# A nanobody against a Borrelia cytosolic protein, substitution by substitution

A glutamate stands out on one helix of this Borrelia cytosolic protein, its charged side chain just a turn away from a hydrophobic stretch of isoleucines and leucines. All structures and binding effects described here are computed, not measured.

Target sequence: MHNKDTVKFIKNLENARERYFNLIEKVQNNKYWLPVFTNVCSYNDVKKMYYDELNEVNKIAEAKIEKQILELILSK

Starting nanobody: EVQLVESGGGLVQPGGSLRLSCAASGFTVSDYMMGWFRQAPGQEREFVAAIFMSEGPTDYSDSAEGRFTISRDNAKNTVYLQMNSLKPEDTGVYFCARLPSFRYIDSAMVWGQGTQVTVSS

Computed backbone of the complex, before any changes:
């Protein structure tokens, strides 16, 4: 694989990651959308959740985002 | 003003233990992912351990797993790194860090000044 092909692939991945975190910033305060956007559960699931269950899936979503941030930091 | 102050470094024999402390001011440590990194001379800083915000889990580099434990005392606003079974390759300057947060738009990585750990016979 040529060096320029490798650079193009890495750049495309970085753009997708950048777009993902930009969307996270926009939805971060929405307790229903954050777990859905992070693929912890479906929207139909969150619509049926009670307060305690909704809080728990939001904790999981937040930890998942933090792991993704850590992985980005370590890939530099 | 945000500050991180590391302490607890020193000279220790192989197989020994040290506990590093990171006293934070200007923010609440449980609101952020906090980490420990280390740097040997001529090397880039390498990840050692992270503790996630609130009641989140911990994560470790392969070299730290099983030997080091990151922890947090929210009452003292302090993060710790318990280092056991130390090896000469653990020698370096250890930095505490506050990692970027998805919750705060202007958050950036914040570094302490570092504390020297030397593992030698």
């Amino acid at each position: 694989m040529h060096n320029k092909d490798t650079v193009k692939f890495i750049k495309n991945l970085e753009n997708a990651r950048e777009r993902y975190f930009n969307l996270i910033e926009k939805v971060q305060n929405n307790k229903y959308w954050l777990p859905v956007f992070t693929n912890v559960c479906s929207y139909n699931d969150v619509k049926k959740m009670y307060y305690d269950e909704l809080n728990e899936v939001n904790k999981i979503a937040e930890a998942k985002i933090e792991k993704q941030i850590l992985e980005l930091i370590l890939s530099k | 003003e945000v500050q991180l102050v590391e302490s607890g470094g020193g000279l220790v024999q192989p197989g020994g233990s040290l506990r590093l402390s990171c006293a934070a001011s200007g923010f609440t440590v449980s609101d952020y992912m906090m980490g420990w990194f280390r740097q040997a001379p001529g090397q880039e800083r390498e990840f050692v351990a992270a503790i996630f915000m609130s009641e989140g889990p911990t994560d470790y580099s392969d070299s730290a797993e099983g030997r080091f434990t990151i922890s947090r005392d929210n009452a003292k606003n302090t993060v710790y790194l318990q280092m056991n079974s130390l090896k000469p390759e653990d020698t370096g300057v250890y930095f505490c860090a506050r990692l970027p947060s998805f919750r705060y738009i202007d958050s950036a990585m914040v570094w302490g000044q570092g504390t020297q750990v030397t593992v030698s016979s």

Numbering is sequential along each chain and follows no antibody scheme. The glutamate is target E66, and the starting nanobody is our first running best.

## Step 1: M to R at position 53, Y to R at position 104

In CDR2, binder M53 rests on target E62 and E66 and makes a backbone hydrogen bond to E66. Binder Y104, in CDR3, has no consistent partner. The predicted affinity with both substitutions about equals that of the running best, so neither is kept. R53 retains the backbone bond and forms a salt bridge with target E62, while binder R104 stays unengaged. The new charge pair may merely replace the lost packing.

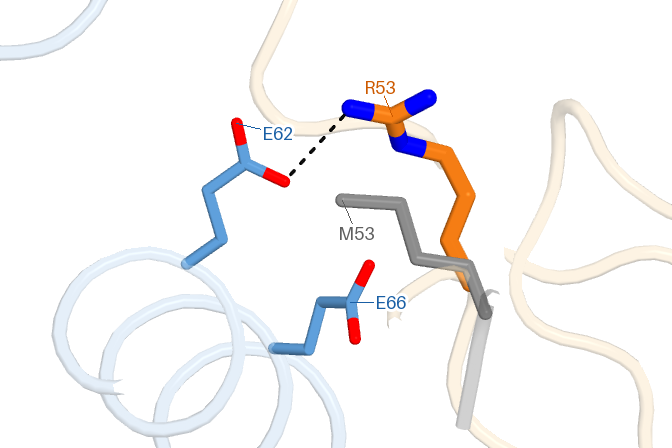
M to R at position 53 beside target E62 and E66, with the old side chain gray, the new one orange and the target residues blue. Only one of the repeated predictions is pictured each time, with dashes for its possible hydrogen bonds; the description keeps to bonds found in a majority of the models.

## Step 2: F to N at position 52, F to V at position 102

Binder F52, in CDR2, lies across target A63, E66 and K67. Binder F102, in CDR3, meets target I24, E62, I65 and I69. Should both substitutions be made, recognition is predicted to deteriorate sharply, and we drop them. The variant cannot be placed reliably. Losing both aromatic faces probably removes too much packing, though their shares cannot be separated.

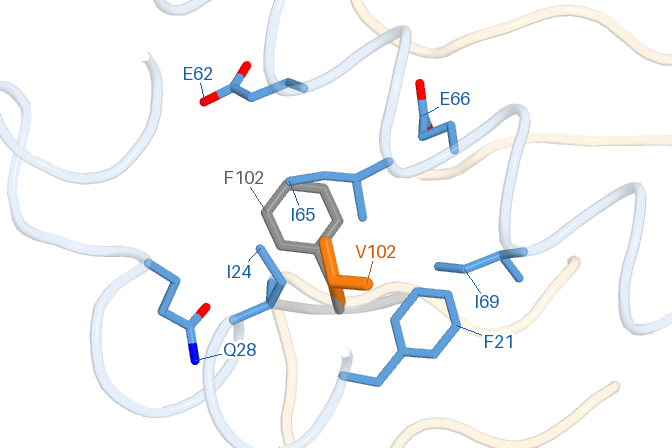
F to V at position 102, overlaid on the earlier pose near target I24, E62, I65 and I69.

## Step 3: F to Y at position 102, R to K at position 103

Next to binder F102 and its isoleucine-rich patch, binder R103 forms a salt bridge with target E62. Relative to the running best, this pair leaves the modelled interaction about as strong, and is not adopted. Y102 keeps the ring's contacts, reaches target Q28 and hydrogen-bonds to E62, while binder K103 only grazes those residues. The gain and loss may offset each other.

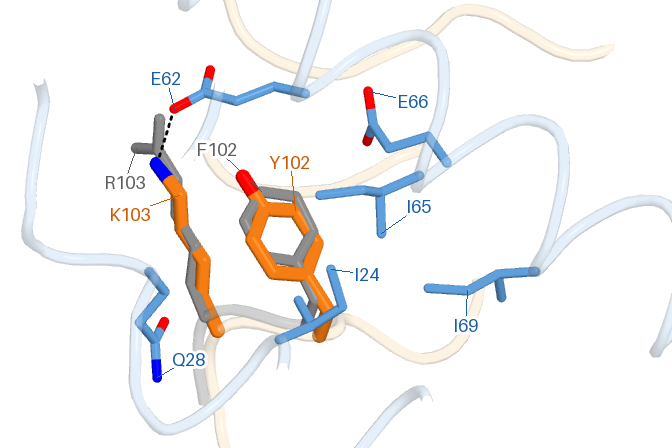
F to Y at position 102 and R to K at position 103, with target I24, Q28, E62 and I65.

## Step 4: F to Y at position 52, F to R at position 102

Binder F52 covers the helix around target A63, and binder F102 faces target I24, I65 and I69. The computed affinity of this variant trails far behind that of the running best, which stands. No dependable pose emerges. A charge among the isoleucines is a plausible cause, but the added hydroxyl could also contribute.

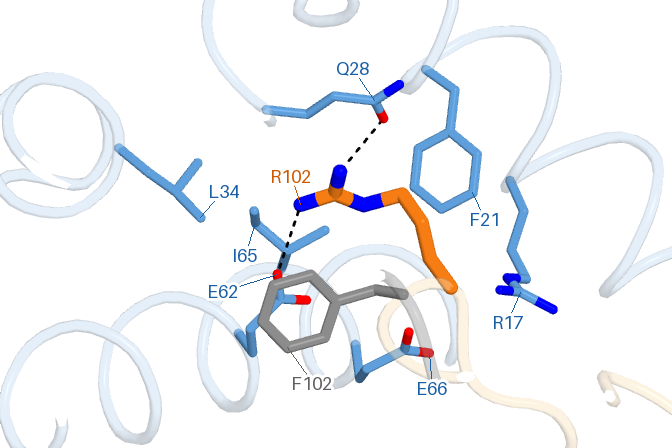
F to R at position 102 among target residues including Q28, L34, E62 and I65.

## Step 5: P to Y at position 57

Binder P57, in CDR2, only brushes target A63. Should tyrosine replace it, recognition is expected to deteriorate greatly, so proline stays. The variant's placement is too uncertain for contacts to explain the loss.

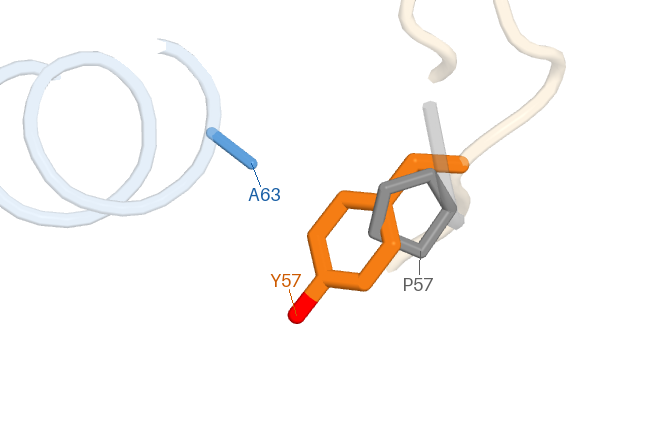
P to Y at position 57, overlaid on the earlier pose beside target A63.

## Step 6: M to S at position 53, A to R at position 108

Binder M53 leans on target E62 and E66, while binder A108, in CDR3, makes no lasting contact. Relative to the running best, these substitutions make the predicted interaction stronger, and both carry forward. S53 keeps the backbone bond to target E66 and adds a side-chain hydrogen bond, and the pose shifts. A small hydroxyl seems well suited to that carboxylate. Binder R108 finds no steady partner, but an indirect contribution cannot be excluded.

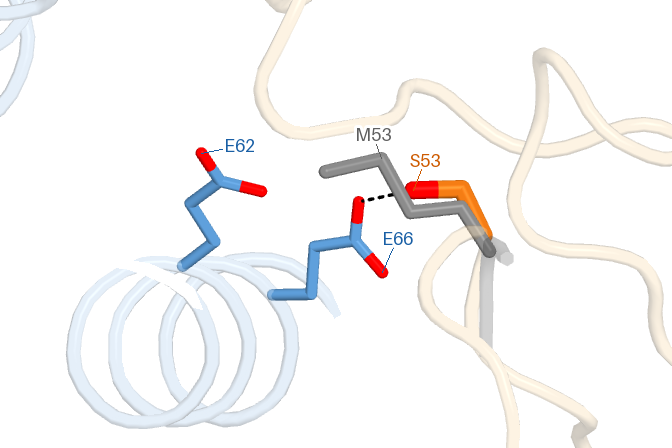
M to S at position 53 beside target E62 and E66.

## Step 7: P to F at position 57

In the shifted pose, binder P57 sits against target A63. The predicted affinity conferred by phenylalanine exceeds that of the running best, so we keep it. The ring spans target K59, I60 and A63, probably burying more nonpolar surface. Binder S54 also gains contact with target A63 and a hydrogen bond to the K59 backbone. Tyrosine was tried before the shift, so the contrast with step 5 could reflect either its hydroxyl or the different background.

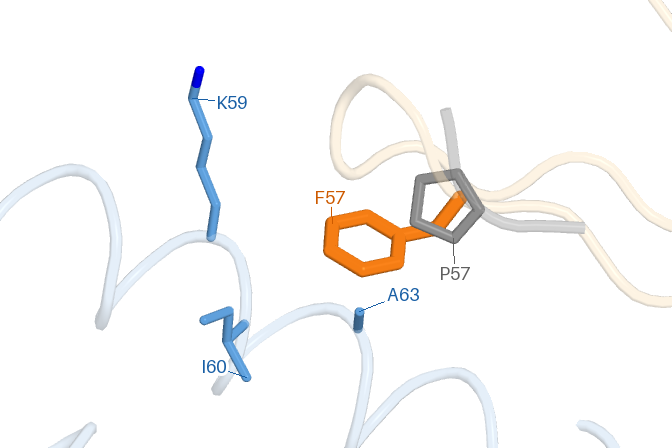
P to F at position 57 with target K59, I60 and A63.

## Step 8: F to Y at position 102

Binder F102 now touches target I24, Q28, L34, E62, I65 and E66, with a backbone hydrogen bond to E66. Should it become tyrosine, predicted recognition continues essentially unaltered, and the running best stays. Y102 contacts target I24, I65, E66 and I69, while binder S54 gains a backbone bond to target E66. The patch appears to accommodate either ring through local adjustments.

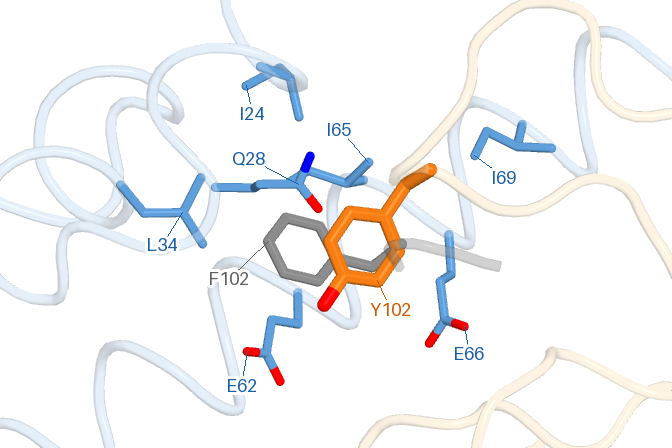
F to Y at position 102 with target I24, Q28, L34, I65 and I69.

## Step 9: L to K at position 99

Binder L99, in CDR3, rests against target I73. Relative to the running best, lysine makes the modelled interaction much weaker and is discarded. K99 still reaches target I73 and also L70, but packing against target L34, I69 and L74 is lost elsewhere. The likely cost is placing a charged amine on a hydrophobic surface with no acid to pair with.

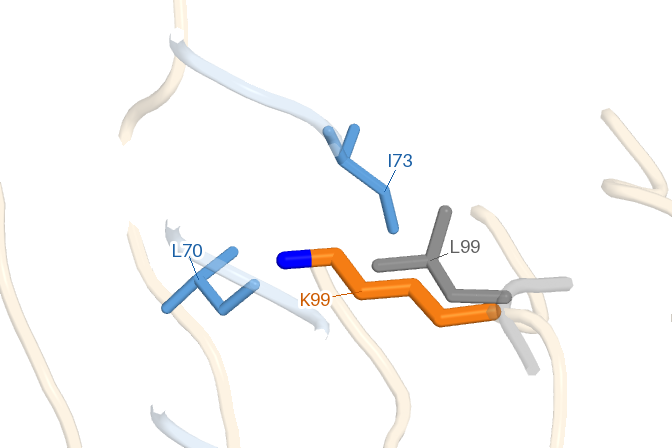
L to K at position 99 beside target L70 and I73.

## Step 10: R to K at position 103

In the running best, binder R103 hydrogen-bonds to target N29. The computed affinity with lysine roughly equals that of the running best, and arginine remains. K103 loses the bond and only skims target Q28, which suggests that this polar contact contributes little.

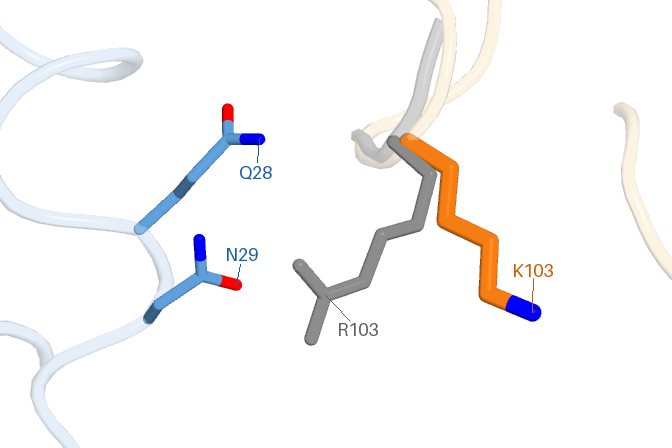
R to K at position 103 near target Q28 and N29.

## Step 11: F to L at position 57

Binder F57 covers target K59, I60 and A63. Should leucine take its place, recognition is predicted to deteriorate, so the ring stays. L57 reaches only target A63, and binder S54 loses its own contact there. Hydrophobicity alone seems insufficient without the ring's reach.

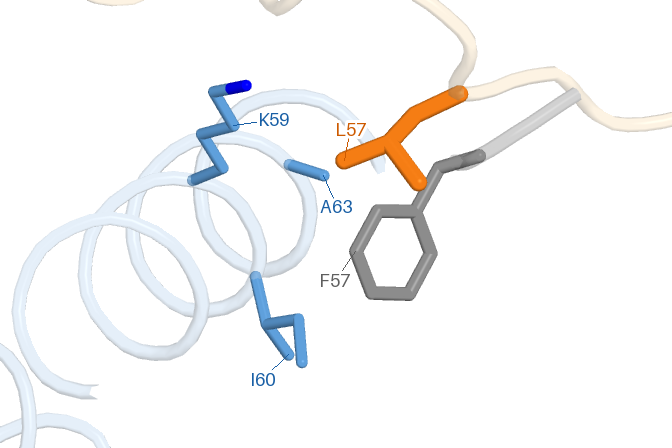
F to L at position 57 with target K59, I60 and A63.

## Step 12: M to E at position 33, I to W at position 105

Binder M33, in CDR1, lies against target E66, I69 and L70. Binder I105, in CDR3, touches target F21 and I24. Relative to the running best, the pair makes the predicted interaction far weaker, and is rejected. E33 gives up the hydrophobic contacts and sits close to target E66, while binder W105 retains only target F21. Repulsion between the carboxylates is the natural suspect, although the bulky tryptophan may share responsibility.

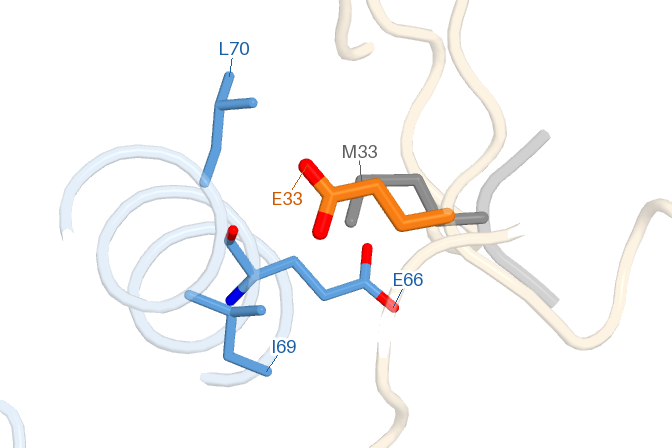
M to E at position 33 beside target E66, I69 and L70.

## Step 13: F to K at position 52

Binder F52 now spans target A63, E66, K67 and L70. The modelled affinity conferred by lysine trails that of the running best, so phenylalanine is retained. K52 loses target L70, keeps the other partners and forms no salt bridge with E66. A flexible, charged chain probably covers this surface less well than a flat ring.

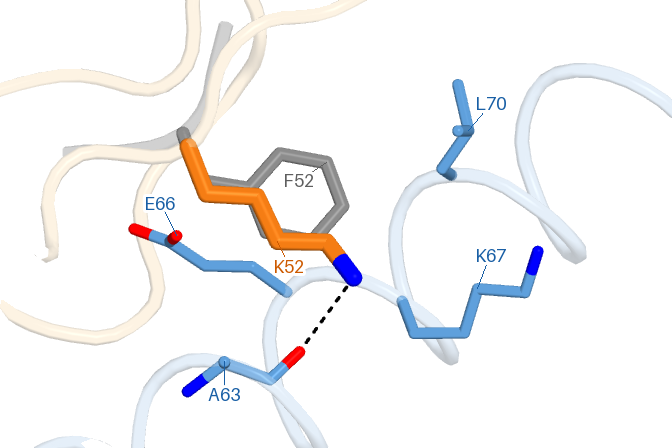
F to K at position 52 with target A63, E66, K67 and L70.

## Step 14: P to D at position 100, F to W at position 102

In CDR3, binder P100 touches target I69, and binder F102 occupies the patch around target I24, L34 and I65. Should both substitutions be made, recognition is predicted to improve, and this becomes the running best. D100 keeps target I69, adds L13 and forms a salt bridge with R17. Binder W102 lies against the same residues as the smaller ring did. In the framework, binder F37 gains target F9 and binder Q39 bonds to target D5, although binder L99 leaves target I73. The charge pair and the broader ring may both help, but neither is tested alone.

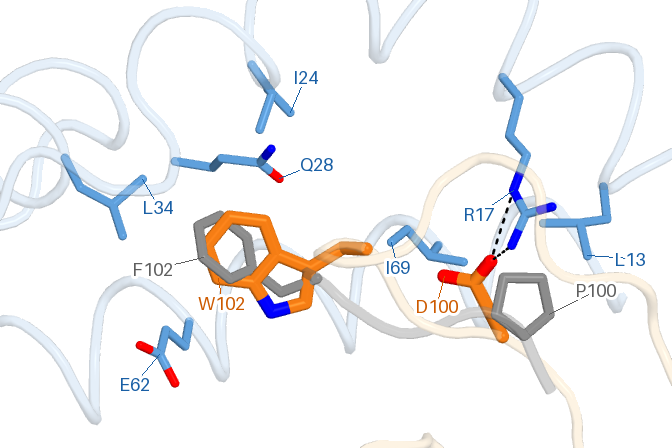
P to D at position 100 and F to W at position 102, with the earlier binder overlaid on the variant's pose near target L13, R17, I24 and L34.

## Step 15: S to K at position 53, S to N at position 107

Each binder serine makes backbone and side-chain hydrogen bonds, S53 to target E66 and S107, in CDR3, to target R17. The predicted affinity after both substitutions falls far below that of the running best, so the serines stay. K53 keeps the backbone bond but loses the side-chain bond, and binder N107 disengages. Framework contacts with target D5 and F9 also drop away. Longer side chains probably cannot reproduce this close polar fit.

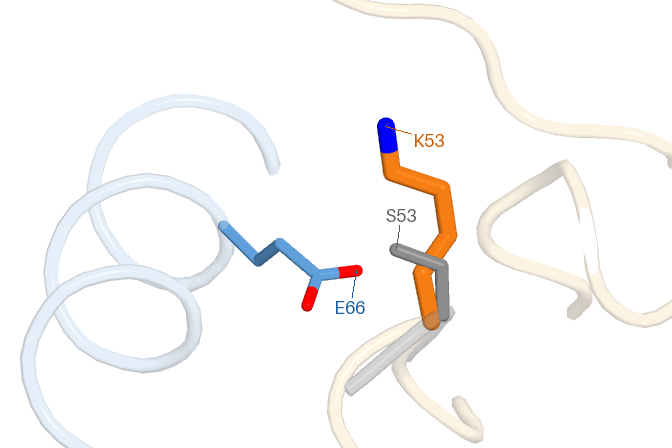
S to K at position 53 beside target E66.

## Step 16: S to Y at position 54, I to V at position 105

Binder S54, in CDR2, nestles against target E62 and A63 and bonds to K59 and E66. Binder I105 now holds target R17 through its backbone. Should both change, recognition is expected to deteriorate, and neither is kept. V105 preserves its bond, but binder Y54 loses the one to the target K59 backbone. The tyrosine instead leans on that lysine, while binder F57 loses target K59 and I60, suggesting that the rings compete for room.

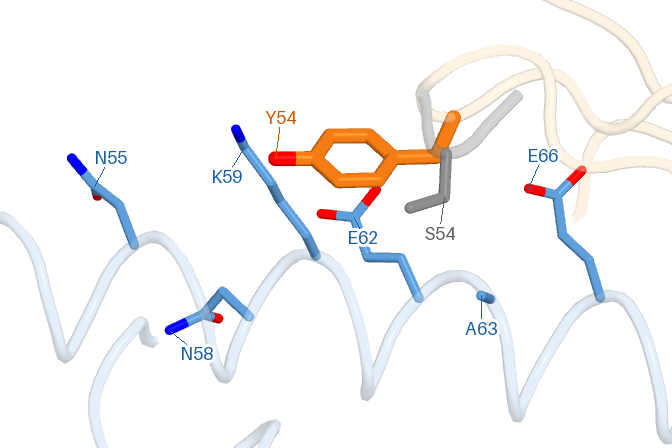
S to Y at position 54 near target K59, E62, A63 and E66.

## Step 17: S to N at position 53, M to Y at position 109

Binder S53 bonds to target E66, while binder M109, in CDR3, sits among target F9, I10, L13 and I73. Relative to the running best, these substitutions make the computed interaction much weaker, and both are dropped. N53 keeps only its backbone bond, and binder Y109 touches only target I73. A rigid ring may fit this cluster less well than pliable methionine, though the lost serine bond could matter too.

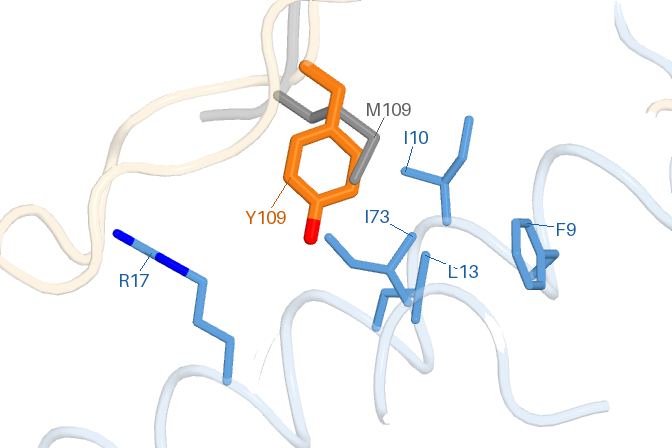
M to Y at position 109 with target F9, I10, L13 and I73.

## Step 18: I to L at position 105

Binder I105 engages target R17 through a backbone hydrogen bond. The predicted affinity conferred by leucine trails that of the running best, so isoleucine stays. L105 lies against target R17 and F21, but the backbone bonds to R17 from binder positions 105 and 107 both disappear. Valine preserved the bond at position 105, so branching at the beta carbon may help shape this loop.

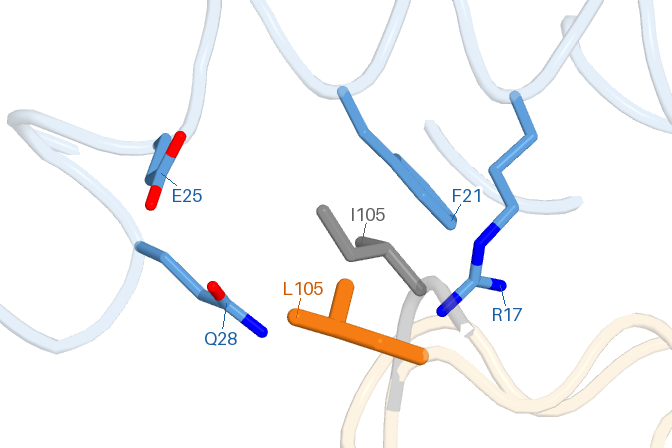
I to L at position 105 near target R17, F21, E25 and Q28.

## The final design and what this target wants

The overall best is the design from step 14, predicted to bind far better than the start. It differs from that nanobody by carrying S53, F57, D100, W102 and R108.

Final nanobody: EVQLVESGGGLVQPGGSLRLSCAASGFTVSDYMMGWFRQAPGQEREFVAAIFSSEGFTDYSDSAEGRFTISRDNAKNTVYLQMNSLKPEDTGVYFCARLDSWRYIDSRMVWGQGTQVTVSS

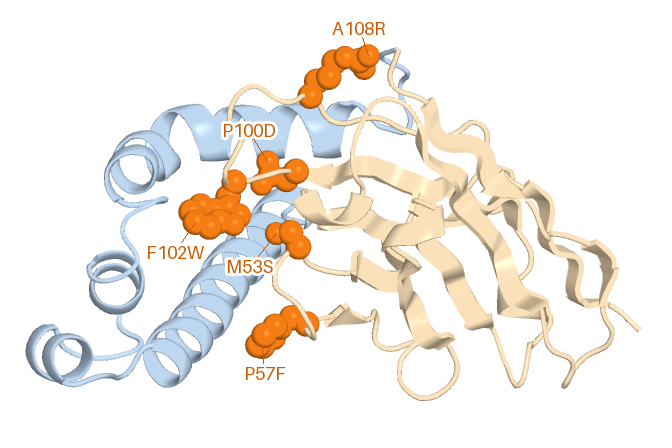
The whole final complex, with the target pale blue, the binder pale orange and the side chains that differ from the start as orange spheres.

In this confidently modelled interface, the predictions favor nonpolar cover along the target's helices. Binder F52 and F57 lie over the stretch from target K59 to L70, and binder M33 and F47 meet target L70. Binder position 102 suits an aromatic ring facing target I24, L34 and I65, while flexible binder M109 fits between target F9, L13 and I73. Framework residues F37 and W111 extend the binder's cover around target F9.

The predictions also favor compact polar partners for the target's charged residues. Binder S53 and S54 bond to target E66, while binder D100, S107 and the backbone of I105 surround target R17. Binder position 103 appears more permissive, accepting arginine or lysine.

They disfavor lysine at binder positions 52 and 99, and leucine at 57 and 105. With less certainty, since these came in pairs, they argue against an acid at binder position 33, valine or arginine at 102, tyrosine at 109, and larger replacements for the serines at 53, 54 and 107.